Mutations in a nanobody designed against a Methylopila toxin

Target toxin, possibly a single domain of it: MAYRTTAAAKADLFALFRYGVENFGVAKADAYFSDLLDALDLVSDAPGVGVARPELDPPCRVLFHRLHAIYYGVESDGGVLILRVLHATRDWRRHL

Starting binder, a 112-residue nanobody: EVQLVESGGGLVQAGGSLRLSCVASGISVSRGMFAWYRQPPGNERDWVATILQDDTDPADSVKGRFTVSRDNAKNTLYLQMNSLEPEDTATYYCWDSKHTIWGQGTLVTVSS

Computed backbone of the complex, before any changes:
């Protein structure tokens, strides 16, 4: 299954990869990011795996995966839209 | 079996241009995240640029000079390198994040 990403989610993913390479080296960044992309595929294939967060704006589902939280919604056509990918300990409101 | 094969390297004068190719087999370049890396002689492998779907993110050291693209019909990734400098001398590799595999690399030598 394919997923779509918002511009913000793409920026999150690029920033995560840059940060990983710059701070932990290519090998660790590659391994972590490969695992993260598998988690995105998982939410695309089984959108119910994340916890519903109807109180968030926009209302969405969240899957915590290792060090990051994947925020996503299910669109009217049944497809998954990745909204954000943020560090799990961060208050996402601080980064708006 | 999944394979990535780089080509297009060679000797070029400073200020020149080259286009590298990475032909994929066993996987589709239209899905997942791919990257270009380079390994200068005697140094560790450095990140050059990434491509995710239709968007790219070049490293600061090559931004404005290198462009990543793909041709889904040929299942090929490209790295267009312009305004080459001697510091760009390296073996260039493409990389697939889903399968964590590397190609054999293609050597680029930029002479002053």
């Amino acid at each position: 299954m394919a997923y779509r990403t918002t511009a913000a989610a793409k920026a999150d993913l690029f920033a995560l990869f840059r940060y990983g390479v710059e701070n932990f080296g290519v090998a660790k960044a590659d391994a972590y990011f490969s695992d993260l992309l598998d988690a995105l595929d998982l939410v695309s294939d089984a959108p119910g795996v994340g916890v519903a967060r109807p109180e968030l704006d926009p209302p969405c589902r969240v899957l915590f995966h290792r060090l990051h939280a994947i925020y996503y919604g299910v669109e009217s056509d049944g497809g998954v839209l990745i909204l954000r990918v943020l560090h799990a300990t961060r208050d996402w409101r601080r980064h708006l | 079996e999944v394979q990535l094969v780089e080509s297009g390297g060679g000797l070029v004068q400073a200020g020149g241009s080259l286009r590298l190719s990475c032909v994929a087999s066993g996987i589709s370049v239209s899905r997942g995240m791919f990257a270009w890396y380079r390994q200068p002689p005697g140094n560790e492998r450095d990140w050059v640029a990434t491509i995710l779907q239709d968007d790219t993110d070049p490293a600061d050291s090559v931004k404005g000079r290198f462009t990543v693209s793909r041709d889904n019909a040929k299942n090929t990734l490209y790295l267009q390198m312009n305004s080459l400098e001697p510091e760009d001398t390296a073996t260039y590799y493409c990389w697939d994040s889903k399968h964590t595999i590397w190609g054999q690399g293609t050597l680029v030598t930029v002479s002053s």

The site on the target is mostly helical. Hydrophobic L13, F14, F17, V21, V26, F33 and L37 lie among basic K10 and R18, acidic D30, D38 and D41, and polar S34, with strand residues Y3 and T5 and loop residue M1 completing the surface. Residues are numbered sequentially along each chain, not by an antibody scheme. All structures and changes in binding described here are computational predictions rather than observations.

The first mutant carries G32W in CDR1 and S97F in CDR3. Binder G32 has no stable contact, and S97 makes a backbone hydrogen bond to target S34. It scores far above the starting design, and both mutations are kept. F97 retains the bond and packs against target F17, F33 and L37, while W32 reaches target M1. Covering this hydrophobic patch probably helps, although neither mutation is tested alone.

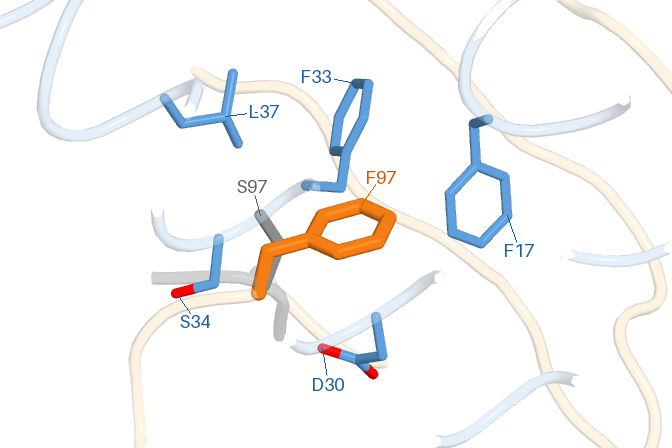
S97F beside target F17, D30, F33, S34 and L37, with the old side chain gray, the new one orange and target residues blue. Throughout, dashed lines are the polar contacts of just the one model drawn; a bond that most other predictions lack is treated as absent in the text.

D55A replaces a CDR2 aspartate that rests against target K10 and F14 and forms a salt bridge with the lysine. This mutant scores below the best design so far. A55 touches only F14, and the contact of W32 with target M1 is among those lost elsewhere. Binder D54 takes over the salt bridge but apparently cannot fully substitute, so D55 stays.

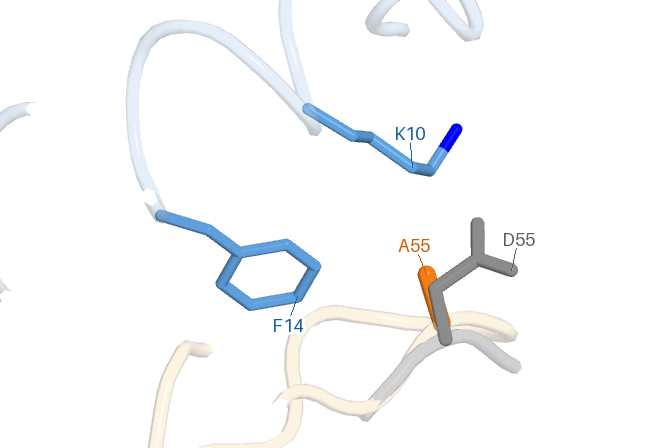
D55A with target K10 and F14.

I51L, T56K, D57E and P58R all fall in CDR2. I51 and T56 only graze target F14, D57 lies against F14 and pairs with target R18, and P58 makes a backbone hydrogen bond to R18. The combination scores far below the best design so far and yields no reliable model of the complex. Two added positive charges near R18 may be unfavorable.

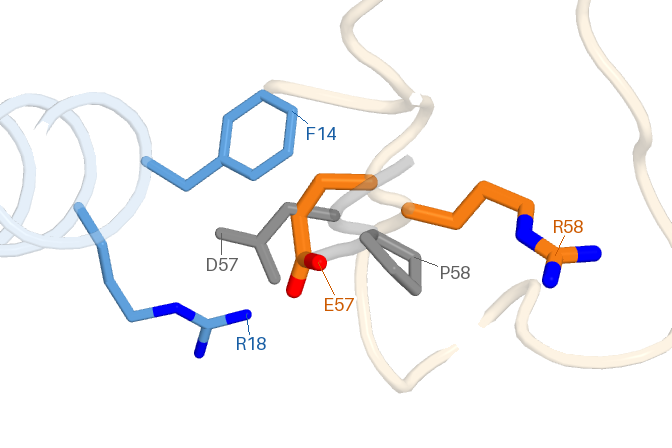
D57E and P58R with target F14 and R18.

The next mutant combines R31T, T56M, P58G and K98E. Beforehand, R31 hydrogen-bonds to the backbone of target M1, T56 brushes target F14, P58 bonds to target R18, and K98 forms salt bridges with target D38 and D41. It scores far below the best design so far, and its placement on the target is uncertain. Repulsion between E98 and the two aspartates is a plausible contributor.

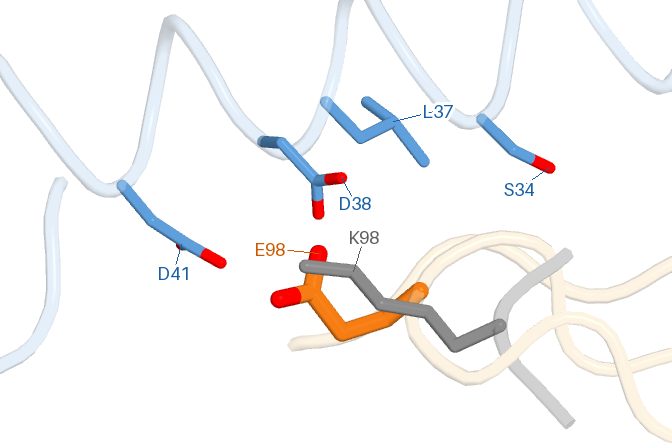
K98E with target S34, L37, D38 and D41.

L52I moves the branch point of a CDR2 side chain that touches target K10 and F14. Scoring above the best design so far, it is carried forward. I52 keeps both contacts and adds target L13, while binder M33 shifts from target F14 to L37. Since the two side chains are isomers, the gain probably reflects a better fit in shape.

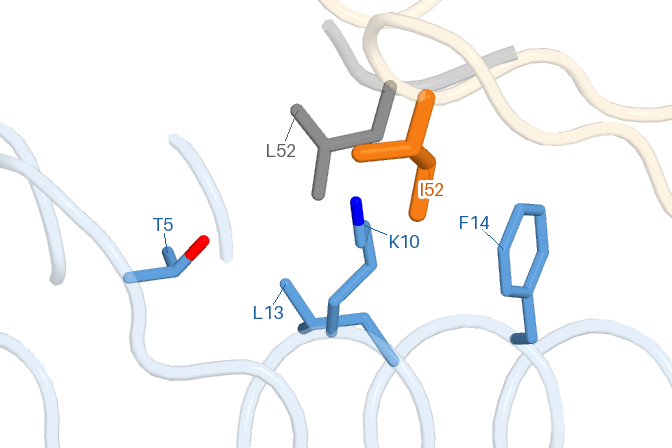
L52I with target T5, K10, L13 and F14.

I52W, Q53D, D57Y and W95Y come together. I52 sits against target K10, L13 and F14, Q53 hydrogen-bonds to K10, D57 pairs with target R18, and W95 in CDR3 hydrogen-bonds to target D30. The result scores far below the best design so far. W52 adds target T5 and D53 forms a salt bridge with K10, but Y57 retains only F14 and Y95 has no lasting contact. The lost polar links may outweigh the additions.

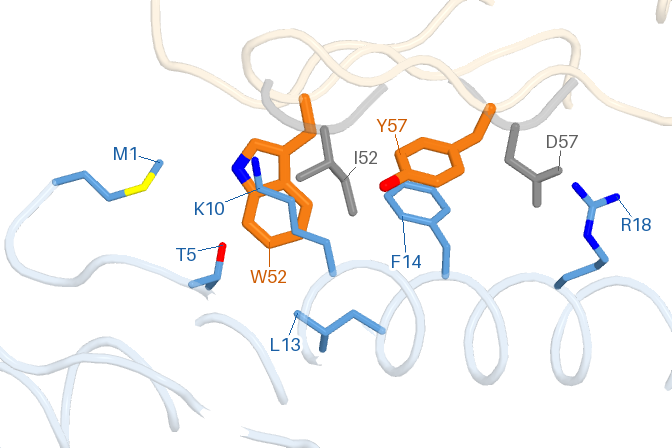
I52W and D57Y with target T5, K10, L13, F14 and R18.

Another mutant carries I52E, T56Y, W95N and F97I. I52 and, marginally, T56 meet the target around F14, W95 bonds to target D30, and F97 spans target F17, D30, F33 and L37. This set scores far below the best design so far. E52 pairs with target K10 but leaves L13, N95 loses the bond, and I97 reaches only F17 and F33. A new salt bridge seems insufficient to offset the reduced hydrophobic packing.

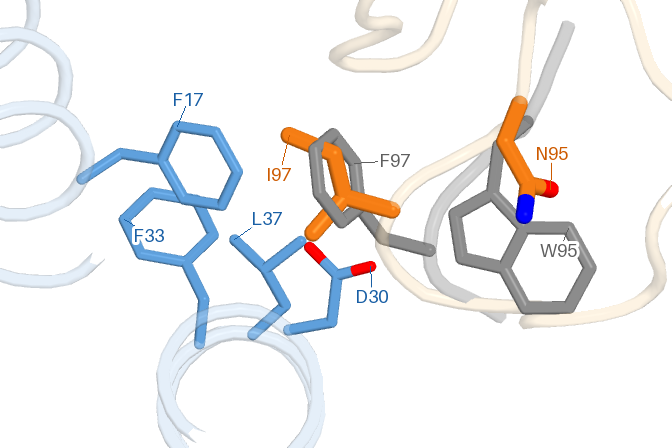
F97I and W95N with target F17, D30, F33 and L37.

M33L in CDR1 is combined with I52Y, Q53Y and A59E. Binder M33 contacts target F33 and L37, I52 covers target K10, L13 and F14, Q53 bonds to K10, and A59 skims target R18. The mutant scores far below the best design so far. L33 keeps the same partners, Y52 trades L13 for packing and a hydrogen bond at target T5, and Y53 disengages. These losses may matter, but binder W32 gains packing, so the contacts do not readily explain so large a drop.

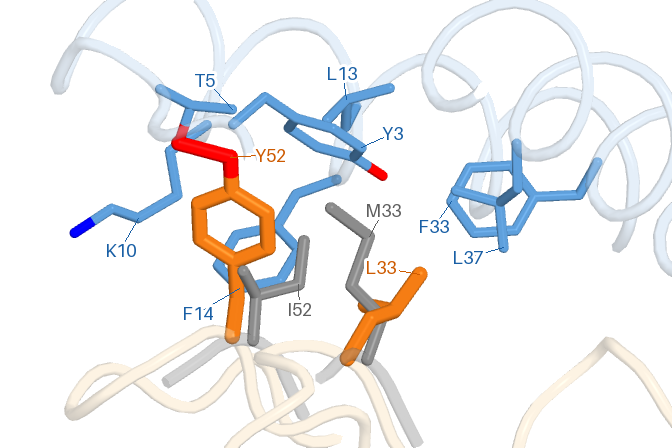
I52Y and M33L with target T5, K10, L13, F14, F33 and L37.

I51W, I52S, P58G and F97E alter, respectively, a marginal neighbor of target F14, the isoleucine on target K10, L13 and F14, the proline bonded to target R18, and the ring on target F17, F33 and L37. Together they score far below the best design so far, with no dependable binding geometry. Placing a carboxylate against a hydrophobic patch is likely costly, as is shrinking I52.

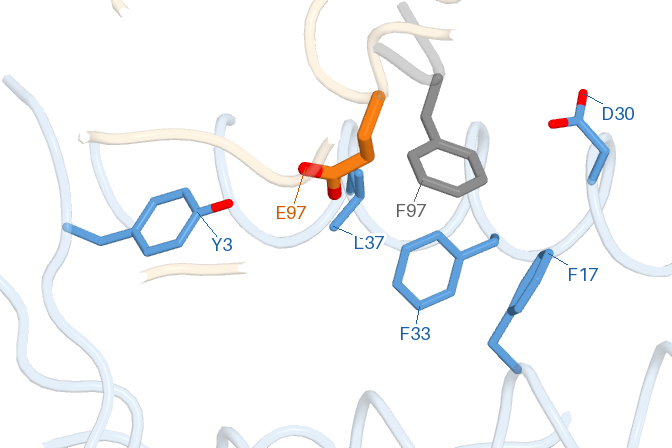
F97E, superimposed on the earlier design's pose, with target Y3, F17, D30, F33 and L37.

R31H changes a CDR1 arginine that now only brushes target A2. It scores about level with the best design so far and is not adopted. H31 makes no persistent contact, which suggests that the position is peripheral.

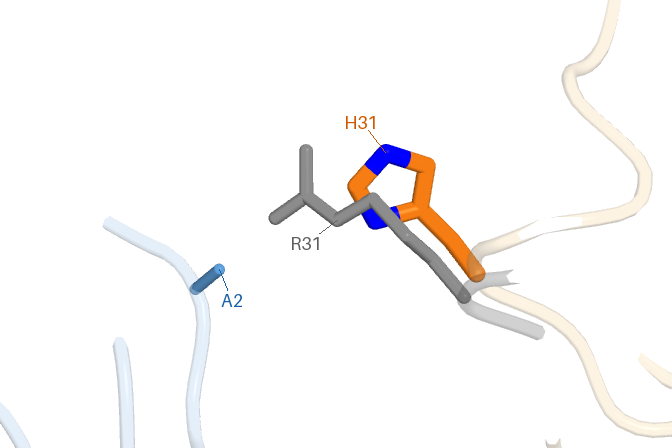
R31H with target A2.

M33Y, T56Y, P58W and F97V form the next mutant. M33 and F97 share target F33 and L37, with F97 also reaching target F17, D30 and S34; T56 grazes target F14, and P58 bonds to target R18. It scores far below the best design so far. Binder Y33 gains a hydrogen bond to target Y3 but leaves target F33, Y56 and W58 preserve the earlier contacts, and V97 holds only F33 and L37. The smaller side chain at 97 is a likely, though unisolated, cause.

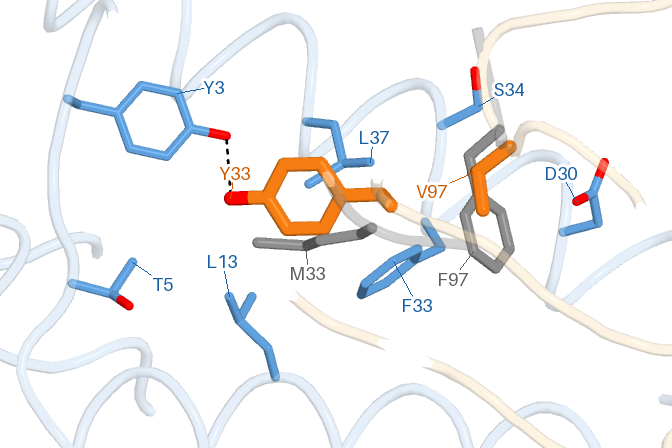
F97V and M33Y with target Y3, D30, F33, S34 and L37.

I52T, D55Q, T56R and A59M rework CDR2, where I52 and D55 both touch target K10 and F14, D55 supplies a salt bridge, and T56 and A59 scarcely reach the target. This mutant scores far below the best design so far and cannot be placed with confidence. Removing an acid beside K10, adding a positive charge and making position 52 less hydrophobic could all contribute.

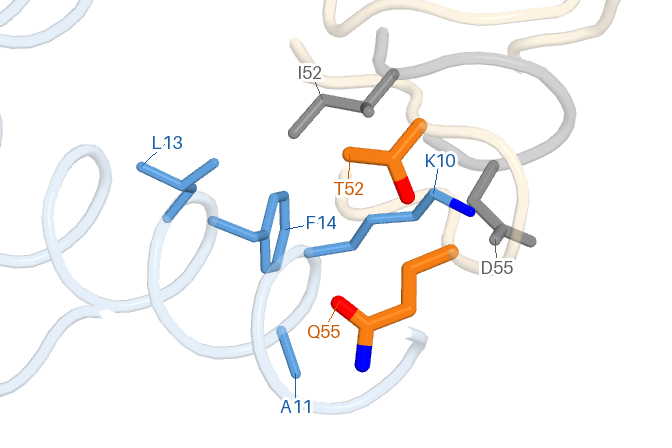
I52T and D55Q with target K10, A11, L13 and F14.

I52F puts an aromatic ring where isoleucine meets target K10, L13 and F14. The score is about the same as for the best design so far, and I52 remains. F52 exchanges L13 for target T5. The position evidently tolerates a larger hydrophobic group, so bulk alone is unlikely to explain the mutants containing W52 or Y52.

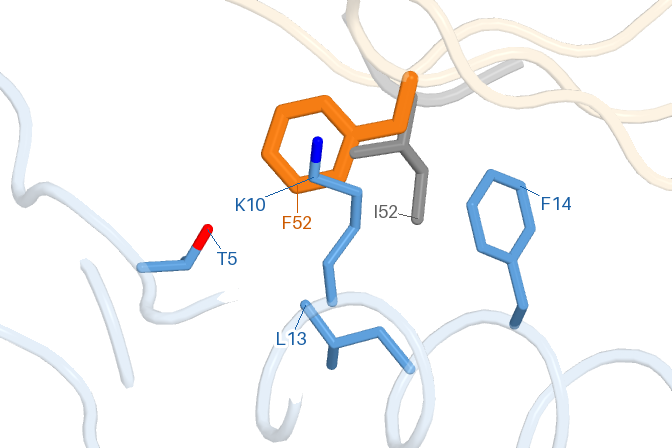
I52F with target T5, K10, L13 and F14.

S28T, M33Y, P58Y and W95K are made together. S28 has no regular partner, M33 rests on target F33 and L37, P58 bonds to target R18, and W95 hydrogen-bonds to target D30. The mutant scores above the best design so far, and all four mutations are kept. K95 forms a salt bridge with D30 and a hydrogen bond to target S34, while binder Y33 preserves the packing and bonds to target Y3. T28 stays free and Y58 keeps the backbone bond. The new polar links probably help, although the earlier mutant with M33Y shows that this tyrosine does not ensure a gain.

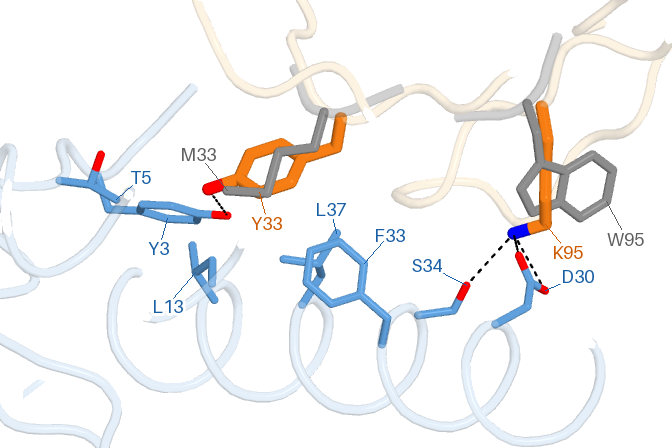
M33Y and W95K with target Y3, D30, F33, S34 and L37.

I52A, D55I, K95S and K98I replace the isoleucine on target K10, L13 and F14 and the residues paired with target K10, D30 and D41. The score falls far below that of the best design so far, and no trustworthy complex emerges. Loss of charge complementarity across the site, along with less packing at 52, is a reasonable explanation.

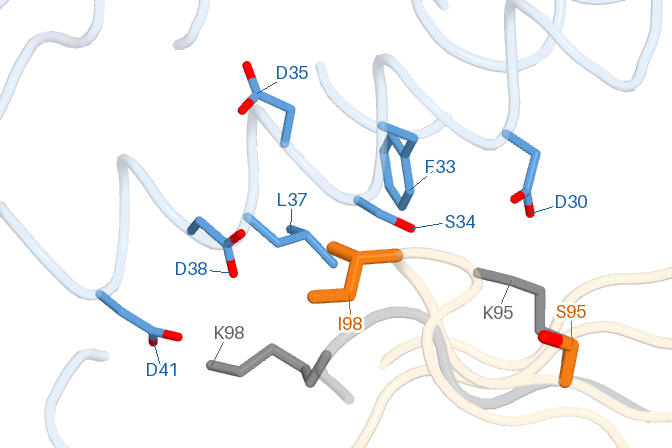
K98I and K95S, superimposed on the earlier design's pose, with target D30, S34, L37, D38 and D41.

T50I and D57G change a threonine lying against target F14 and F17 and an aspartate that touches F14 and pairs with target R18. The pair scores roughly even with the best design so far and is not retained. I50 adds target F33, whereas G57 loses the salt bridge, and binder F97 loses target F17 and its backbone bond to S34. Gains and losses may cancel, or both mutations may matter little.

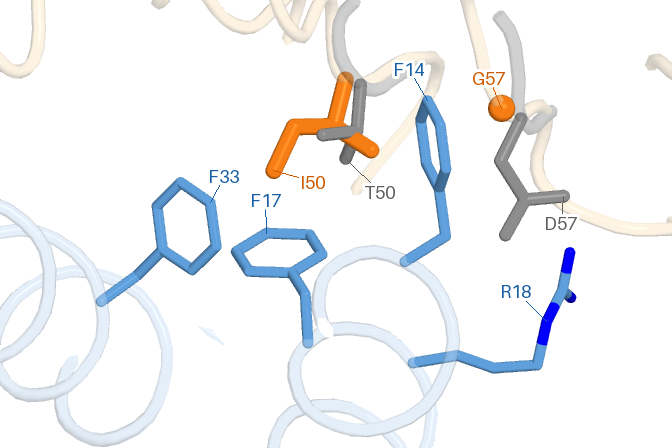
T50I and D57G with target F14, F17, R18 and F33.

Y33F and Y58W replace two binder tyrosines, the first hydrogen-bonded to target Y3 and the second linked to target R18 by a backbone bond. This mutant scores on a par with the best design so far, which stays unchanged. The new phenylalanine still contacts target F33 and L37, and W58 keeps the backbone bond. The lost bond to Y3 thus appears dispensable, which points indirectly to K95 in the earlier gain.

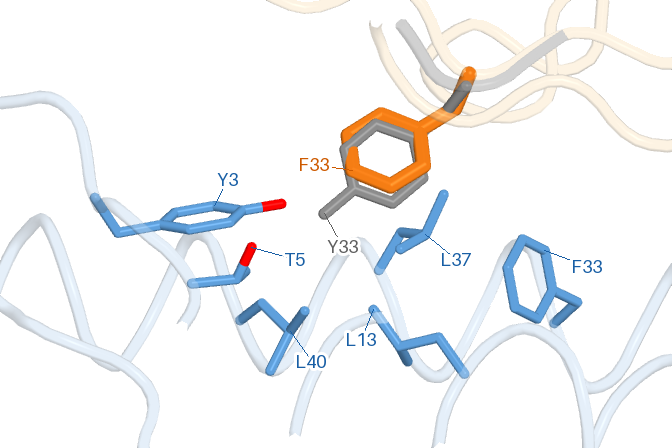
Y33F with target Y3, T5, L13, F33, L37 and L40.

The best design overall scores far above the start and has a confidently predicted interface. It carries S28T, G32W, M33Y, L52I, P58Y, W95K and S97F.

Final sequence: EVQLVESGGGLVQAGGSLRLSCVASGITVSRWYFAWYRQPPGNERDWVATIIQDDTDYADSVKGRFTVSRDNAKNTLYLQMNSLEPEDTATYYCKDFKHTIWGQGTLVTVSS

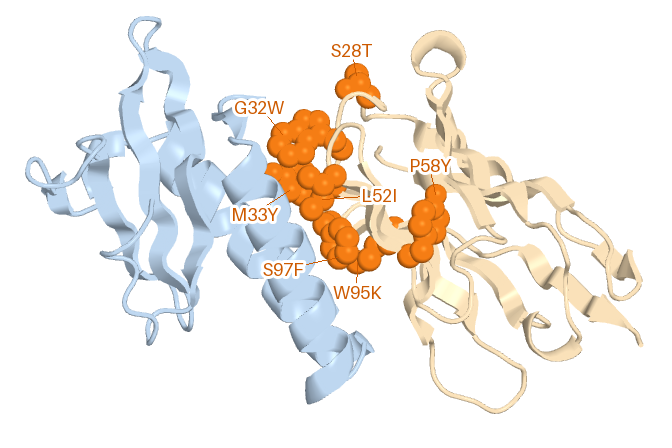
The final complex, with the target pale blue, the binder pale orange and side chains that differ from the start as orange spheres.

The predictions favor a binder that covers this target's hydrophobic surface and matches the charges around it. Phenylalanine at binder position 97 spans target F17, F33 and L37, supported by tyrosine or phenylalanine at 33. Position 52 suits isoleucine or phenylalanine against target K10 and F14, and framework Y37 and W47 extend the coverage to target V26 and V21. The favored charges are aspartate at 55 for target K10 and lysines at 95 and 98 for target D30 and D41. Binder D57 and D60 pair with target R18, although D57 can be given up alongside T50I. Position 58 bonds through the backbone and accepts proline or a large aromatic residue.

The predictions disfavor removing the acid at 55. They also argue against smaller or charged residues at 97, small or acidic residues at 52, loss of the CDR3 lysines and added positive charge in CDR2, though these warnings are less certain because they rest on mutants with several changes.